# Mutating a minibinder against an Arthrobacter DUF6966 protein

A lone methionine, set in a loop rich in glycine, marked one end of this binding site. The rest lay mostly along helices, where hydrophobic side chains sat among charged ones. The target was a DUF6966 domain-containing protein from an unclassified Arthrobacter, and the binder was a 71-residue minibinder that faced it with its first helix.

Target sequence: MEILSPAAEVSALNIQQPVEEIRDEILSAAAAVRAAARLENDEWRSGVAARIEELFAGVTEAGDLRERAADCLGLYGGMGSFSDVGTELMSDAVSKLRVPLVRARAFEAE

Starting binder: PETLYEVVRDFLHAVRWFRFELSIALRDLRAAGIGNGAARREFRRRLRELLRDLRRATREFRRRFRRVVRA

Predicted complex (target, then binder):
Amino acid sequence: MEILSPAAEVSALNIQQPVEEIRDEILSAAAAVRAAARLENDEWRSGVAARIEELFAGVTEAGDLRERAADCLGLYGGMGSFSDVGTELMSDAVSKLRVPLVRARAFEAE
Amino acid sequence: PETLYEVVRDFLHAVRWFRFELSIALRDLRAAGIGNGAARREFRRRLRELLRDLRRATREFRRRFRRVVRA
Repeated sequence: MEILSPAAEVSALNIQQPVEEIRDEILSAAAAVRAAARLENDEWRSGVAARIEELFAGVTEAGDLRERAADCLGLYGGMGSFSDVGTELMSDAVSKLRVPLVRARAFEAE
Repeated sequence: PETLYEVVRDFLHAVRWFRFELSIALRDLRAAGIGNGAARREFRRRLRELLRDLRRATREFRRRFRRVVRA
């Protein structure tokens, strides 16, 4: 039986660190959308932001990161879309969330 | 006063939510295996729920649309 050192176990998890960093950016940006939505009484975007937080909580695998991001990006664009907003505060928050979602969708860690 | 834009926007919100949740439900089914009977039953339950919600949103859209156009 082979016994792995603590350093070897940390090295085996190297792929998870970039996934978790992008996940955490998404969670932080989604929380900002949720906060803006609550200030503006936008129940729909508050609910969407909360659902996005739920989807990315605990994500550690590249495949999950990519696929969940793809689902969320389907909310953007067009009339009545997540990004179809009338205030600067909400527009900024929603646009800032799109950035890590795009990176997540394009994530390449094999 | 309610505007036509708001009526259409709210309906499109419901359609986008339907698509979003359906895509997640389909992924959950694929992850569990489409041959998994319990996973298939859960997907059908969720699909019925989503369709029920979409039908409700459609009825509300029609009601609000008629009200705005007649005003």

Nobody measured binding here: every structure and outcome came from a computational prediction. In each round, a script mutated the best design so far, called the parent, and the variant was compared with it. All mutations were in the binder's first helix.

## Round 1: E21D, I24D, R27K

The binder's Glu21 formed a salt bridge with target Arg51, Ile24 rested against target Leu55 and Asp71, and Arg27 paired with target Glu67 and Asp71. Per the model, changing all three probably impaired recognition severely. The variant had no reliable placement on the target and was dropped. An aspartate beside target Asp71 may have been repelled, but the mutations could not be judged separately.

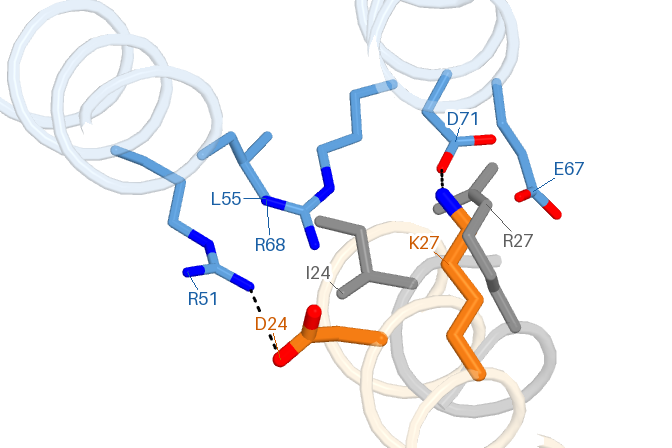
R27K and I24D near target Leu55, Glu67 and Asp71, with old side chains in gray, new ones in orange and target residues in blue. Only one of the repeated predictions is pictured each time, with dashes for its possible hydrogen bonds; the text follows the consensus of the predictions, so the two can differ.

## Round 2: I24V

This mutation trimmed one carbon from the binder's Ile24, which touched target Leu55 and Asp71. Predicted binding held, and the parent stayed. Valine reached the same neighbors, suggesting that the extra carbon contributed little.

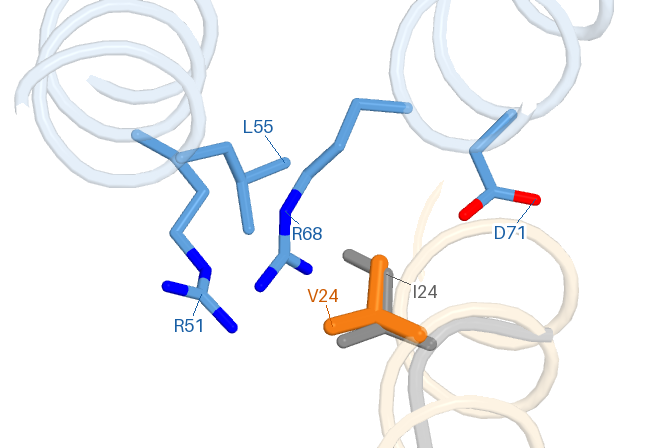
I24V beside target Leu55 and Asp71.

## Round 3: V8A, I24S, R27A

Three binder side chains shrank: Val8, which touched target Met79; Ile24, against target Leu55; and Arg27, paired with target Glu67 and Asp71. The computed verdict was a badly impaired binder, which was discarded. The model could not settle on a complex. Losing hydrophobic contact at both ends of the site was one plausible cause.

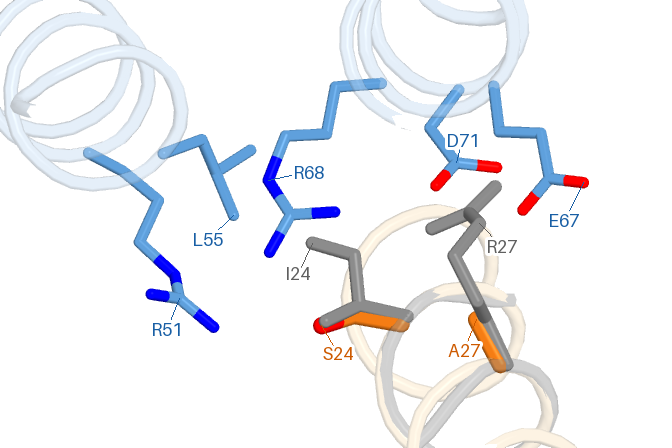
I24S and R27A laid onto the parent's pose, near target Leu55, Glu67 and Asp71.

## Round 4: R16A, F20V, I24F

The binder's Arg16 hydrogen-bonded to the backbone of target Gly74 and Gly77. Phe20 nestled among target Arg51, Leu55, Asp71, Cys72 and Leu75, with Ile24 one turn along. The model suggested that this trio greatly weakened recognition, so the parent remained. No dependable pose emerged. Perhaps a ring at position 24 could not replace the one removed from 20, though the loss of Arg16 clouded that reading.

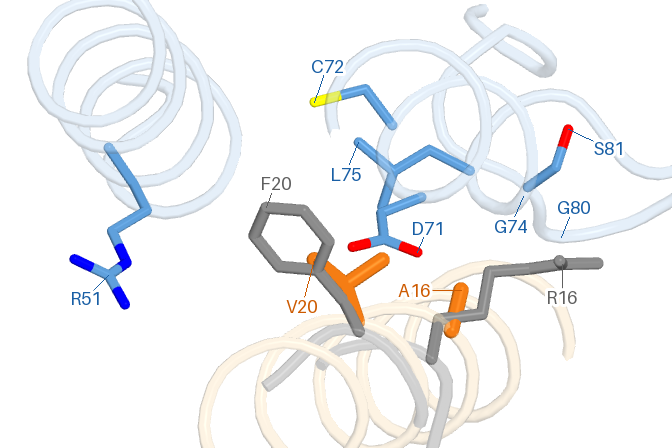
R16A and F20V near target Arg51, Cys72, Gly74 and Leu75.

## Round 5: F20W, E21Q, S23W

Here the binder's central Phe20 grew, Glu21 lost the charge that paired with target Arg51, and tryptophan replaced Ser23, a hydrogen-bond partner of target Asp71. Predicted binding worsened sharply, and the variant was set aside. Its position on the target was uncertain. Crowding by the large rings or loss of the salt bridge could have been responsible.

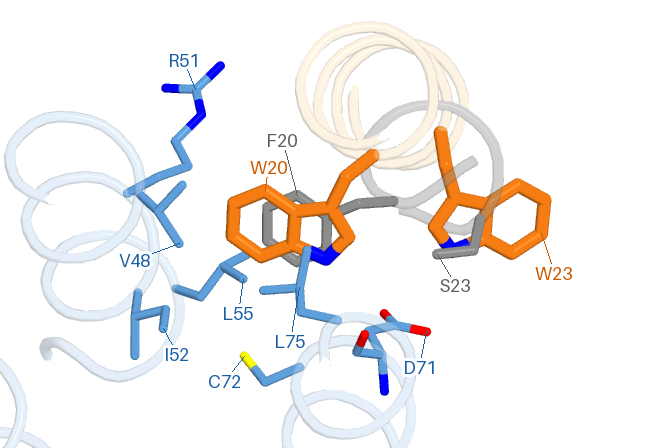
F20W and S23W near target Leu55, Asp71, Cys72 and Leu75.

## Round 6: R27N

The binder's Arg27 made salt bridges with target Glu67 and Asp71, and also lay near target Arg68. The predicted verdict on R27N was an improved binder, and it became the parent. Asn27 hydrogen-bonded to target Asp71, while the binder's Arg30 took over the bridge to Glu67. The swap probably relieved repulsion from Arg68 while leaving both acidic residues with partners.

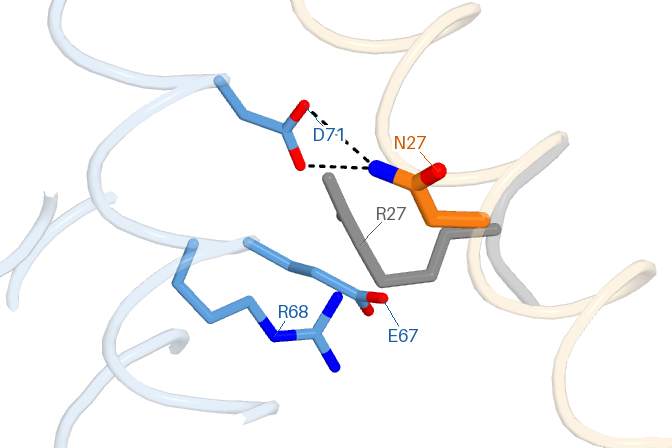
R27N among target Glu67, Arg68 and Asp71.

## Round 7: H13Q, I24V, N27G

The binder's His13 touched target Trp44 and Gly80, with a backbone hydrogen bond to the tryptophan. Ile24 still met target Leu55 and Asp71, and Asn27 bonded to Asp71. Per the model, these mutations probably enhanced recognition, and all three were carried forward.

Gln13 and Val24 kept their neighbors, though the bond to Trp44 went, and Gly27 only grazed target Glu67 and Arg68. The binder's Arg16 gained contact with target Leu75 and released Gly77. These contacts did not explain the gain. I24V had been neutral alone, hinting at the other two mutations without separating them.

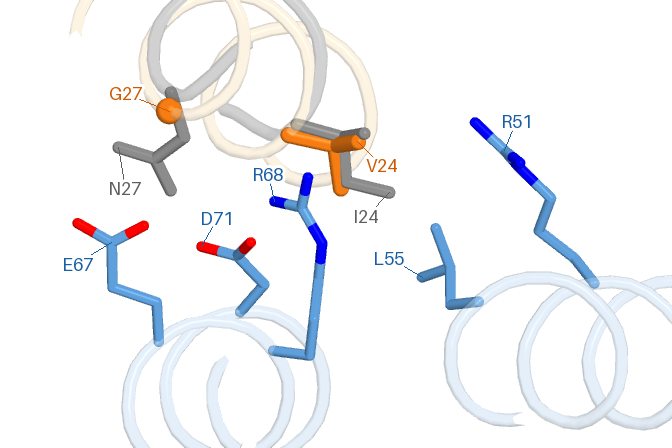
I24V and N27G near target Leu55, Glu67, Arg68 and Asp71.

## Round 8: D28W

In the new parent, binder Asp28 formed a salt bridge with target Arg68. With D28W, predicted binding fell steeply, and the aspartate was kept. The model found no convincing arrangement of the two proteins. The lost charge pair, the added bulk or both likely mattered.

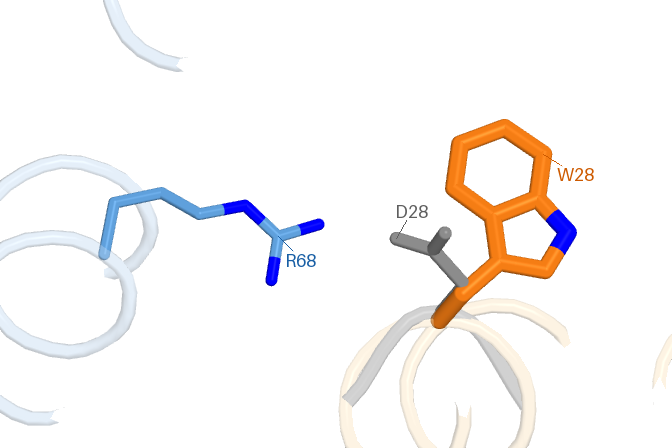
D28W laid onto the parent's pose beside target Arg68.

## Round 9: R9L

The binder's Arg9 only brushed target Met79, Gly80 and Asp84. The computed verdict on R9L was a much poorer binder, so the parent stood. Leu9 did settle against Met79 and Gly80, but binder Tyr5 lost its hydrogen bond to target Asp84, and binder Arg16 lost its bond to target Gly74. The new packing may have shifted the helix at the expense of those bonds.

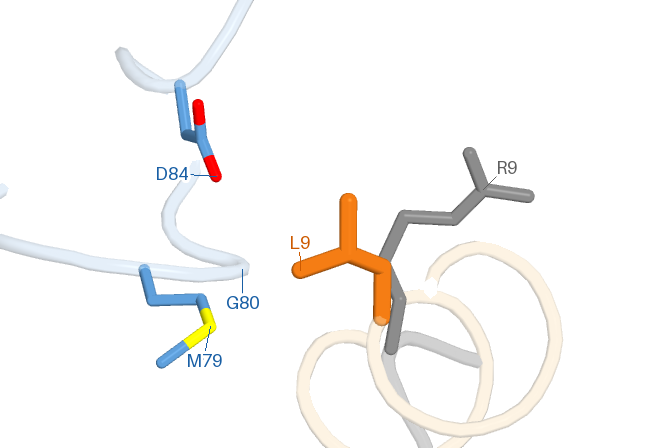
R9L beside target Met79, Gly80 and Asp84.

## Round 10: W17Q

The binder's Trp17 lay against target Val48 and Arg51. According to the model, W17Q probably left recognition intact, and the parent was retained. Gln17 gave up that packing and hydrogen-bonded to target Trp44, which may have made up the difference.

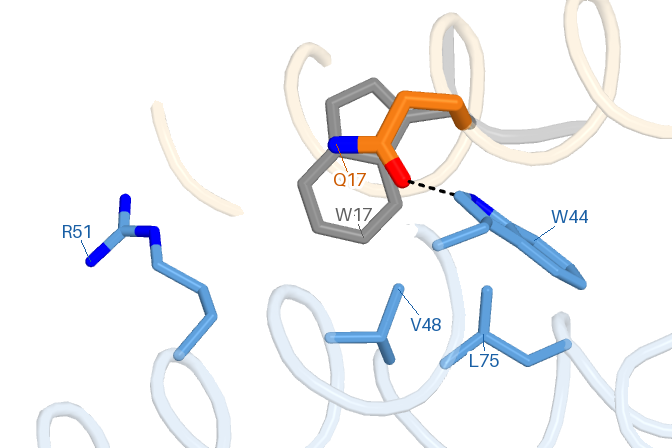
W17Q near target Trp44, Val48 and Arg51.

## Round 11: L12S, Q13L, R30I

The binder's Leu12 touched target Met79, Gln13 touched target Trp44 and Gly80, and Arg30 paired with target Glu67. Predicted binding worsened greatly, and none of the mutations was kept. Ser12 just skimmed target Gly80, Leu13 added target Ser81 to its neighbors, and Ile30 made no lasting contact. Losing both the methionine packing and the salt bridge probably outweighed any benefit from Leu13.

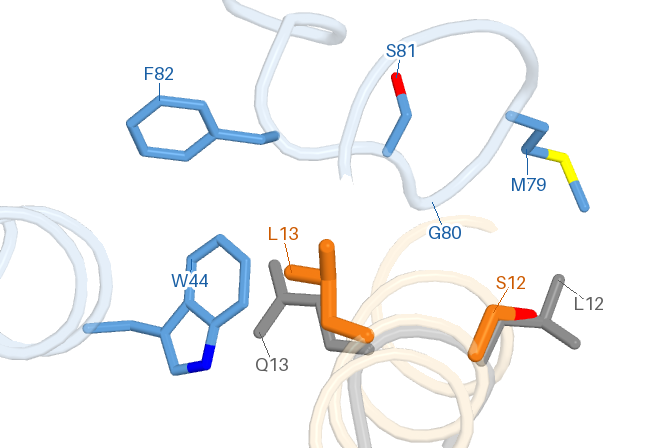
Q13L and L12S near target Trp44, Met79, Gly80 and Ser81.

## Round 12: E21D

This mutation shortened binder Glu21, the salt-bridge partner of target Arg51, by one carbon while preserving its charge. The predicted verdict was a severely impaired binder, and glutamate stayed. No trustworthy complex formed. Aspartate may have been too short to reach the arginine, and it is also less suited to helices. This mutation alone might have accounted for round 1.

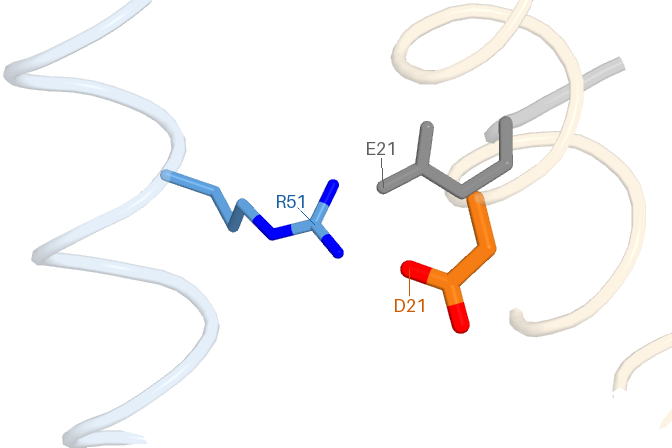
E21D beside target Arg51.

## Round 13: R9E, Q13E, F20H

Glutamates replaced binder Arg9, near target Met79 and Asp84, and Gln13, against target Trp44 and Gly80. Histidine replaced Phe20, by target Leu55 and Leu75. In the model, recognition probably suffered heavily, and the parent remained. The variant could not be placed with confidence. Negative charge near Asp84 and a polar ring among leucines were both suspects.

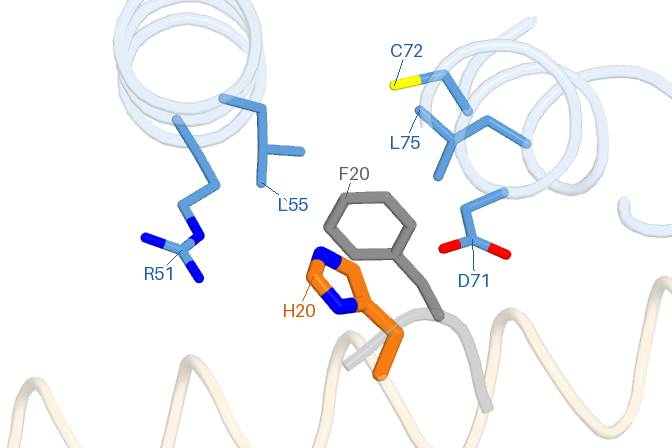
F20H among target Arg51, Leu55, Asp71, Cys72 and Leu75.

## Round 14: F20V, E21K, D28N

These mutations shrank the binder's central Phe20, reversed the charge facing target Arg51, and neutralized the one facing target Arg68. Predicted binding worsened, and the variant was dropped. The binder adopted a different pose: Val20 touched only target Arg51, Lys21 moved to target Trp44 and Ser81, and Asn28 lay loosely by target Glu43 and Trp44. Without the ring and the salt bridges, too little seemed to hold the original orientation.

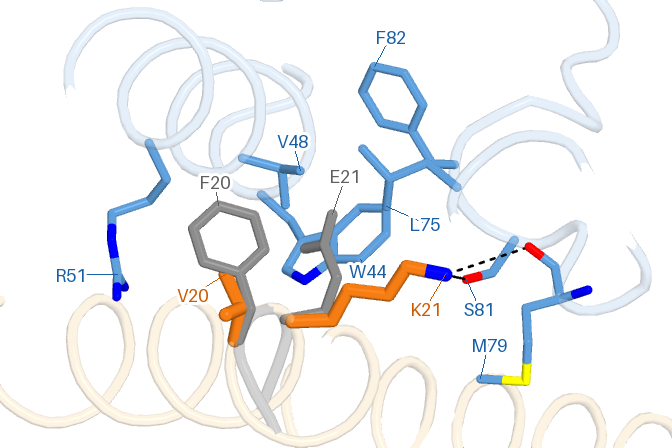
F20V and E21K near target Trp44, Arg51 and Ser81, with the old binder laid onto the new pose.

## Round 15: R16Y

The binder's Arg16 touched target Leu75 and Ser81 and hydrogen-bonded to the backbone of Gly74. The computed verdict on R16Y was an improved binder, which became the parent. Tyr16 lay against target Leu75, Gly80 and Ser81 and bonded to the backbone of Gly78. Glycines leave the main chain exposed, so the loop probably suited a flat ring tipped with a hydroxyl.

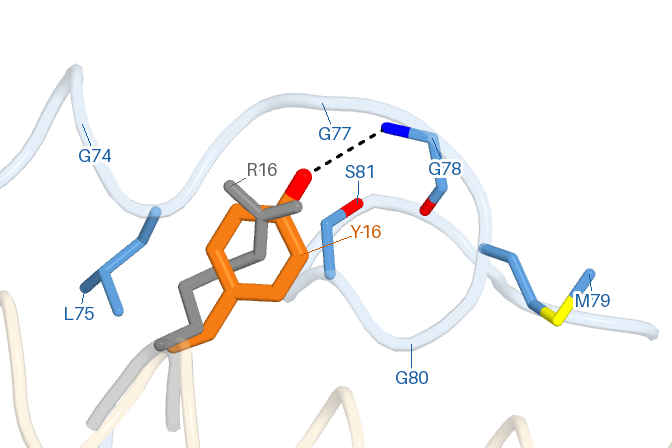
R16Y beside target Leu75, Gly78, Gly80 and Ser81.

## Round 16: V24K

The binder's Val24 sat against target Leu55 and Asp71. Per the model, V24K probably impaired recognition, and valine was kept. Lys24 still touched Leu55 but brought positive charge near target Arg51, and binder Asp28 lost its bridge to target Arg68. Repulsion from the arginine likely outweighed any attraction to Asp71.

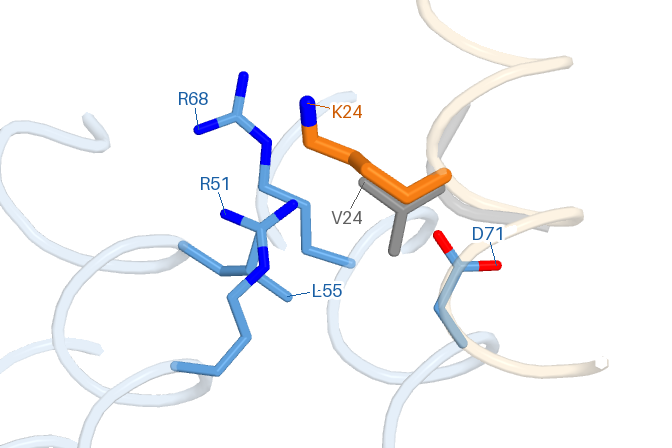
V24K among target Arg51, Leu55, Arg68 and Asp71.

## The resulting design

The best design came from round 15 and differed from the start by H13Q, R16Y, I24V and R27G. It was predicted to bind far better than the starting binder, with a confidently modelled interface.

Final binder: PETLYEVVRDFLQAVYWFRFELSVALGDLRAAGIGNGAARREFRRRLRELLRDLRRATREFRRRFRRVVRA

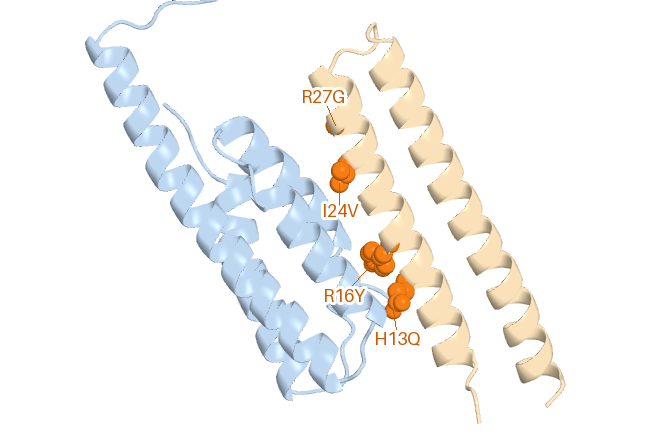
The final complex, with the target in pale blue, the binder in pale orange and side chains that differ from the start as orange spheres.

## What this target wanted

At the center, the predictions favored binder Phe20 among target Leu55, Cys72 and Leu75, with valine or isoleucine at 24. Every replacement of Phe20 fared worse, although each came with other mutations.

Along the target's loop, they favored tyrosine at binder position 16 and arginine at 9. Binder Tyr5, Val8 and Leu12 gathered around target Met79, with Tyr5 also bonding to Asp84, but none was tested alone. Gln13 lay by target Trp44, and position 17 accepted tryptophan or glutamine.

The favored charge pairs were binder Glu21 with target Arg51 and binder Asp28 with target Arg68, with less direct support for binder Arg30 with target Glu67. Binder Ser23 bonded to target Asp71, while position 27 did better with a small, uncharged residue.

The predictions argued against shortening Glu21, putting tryptophan at 28 or leucine at 9, and bringing positive charge near the target's arginines from positions 24 or 27.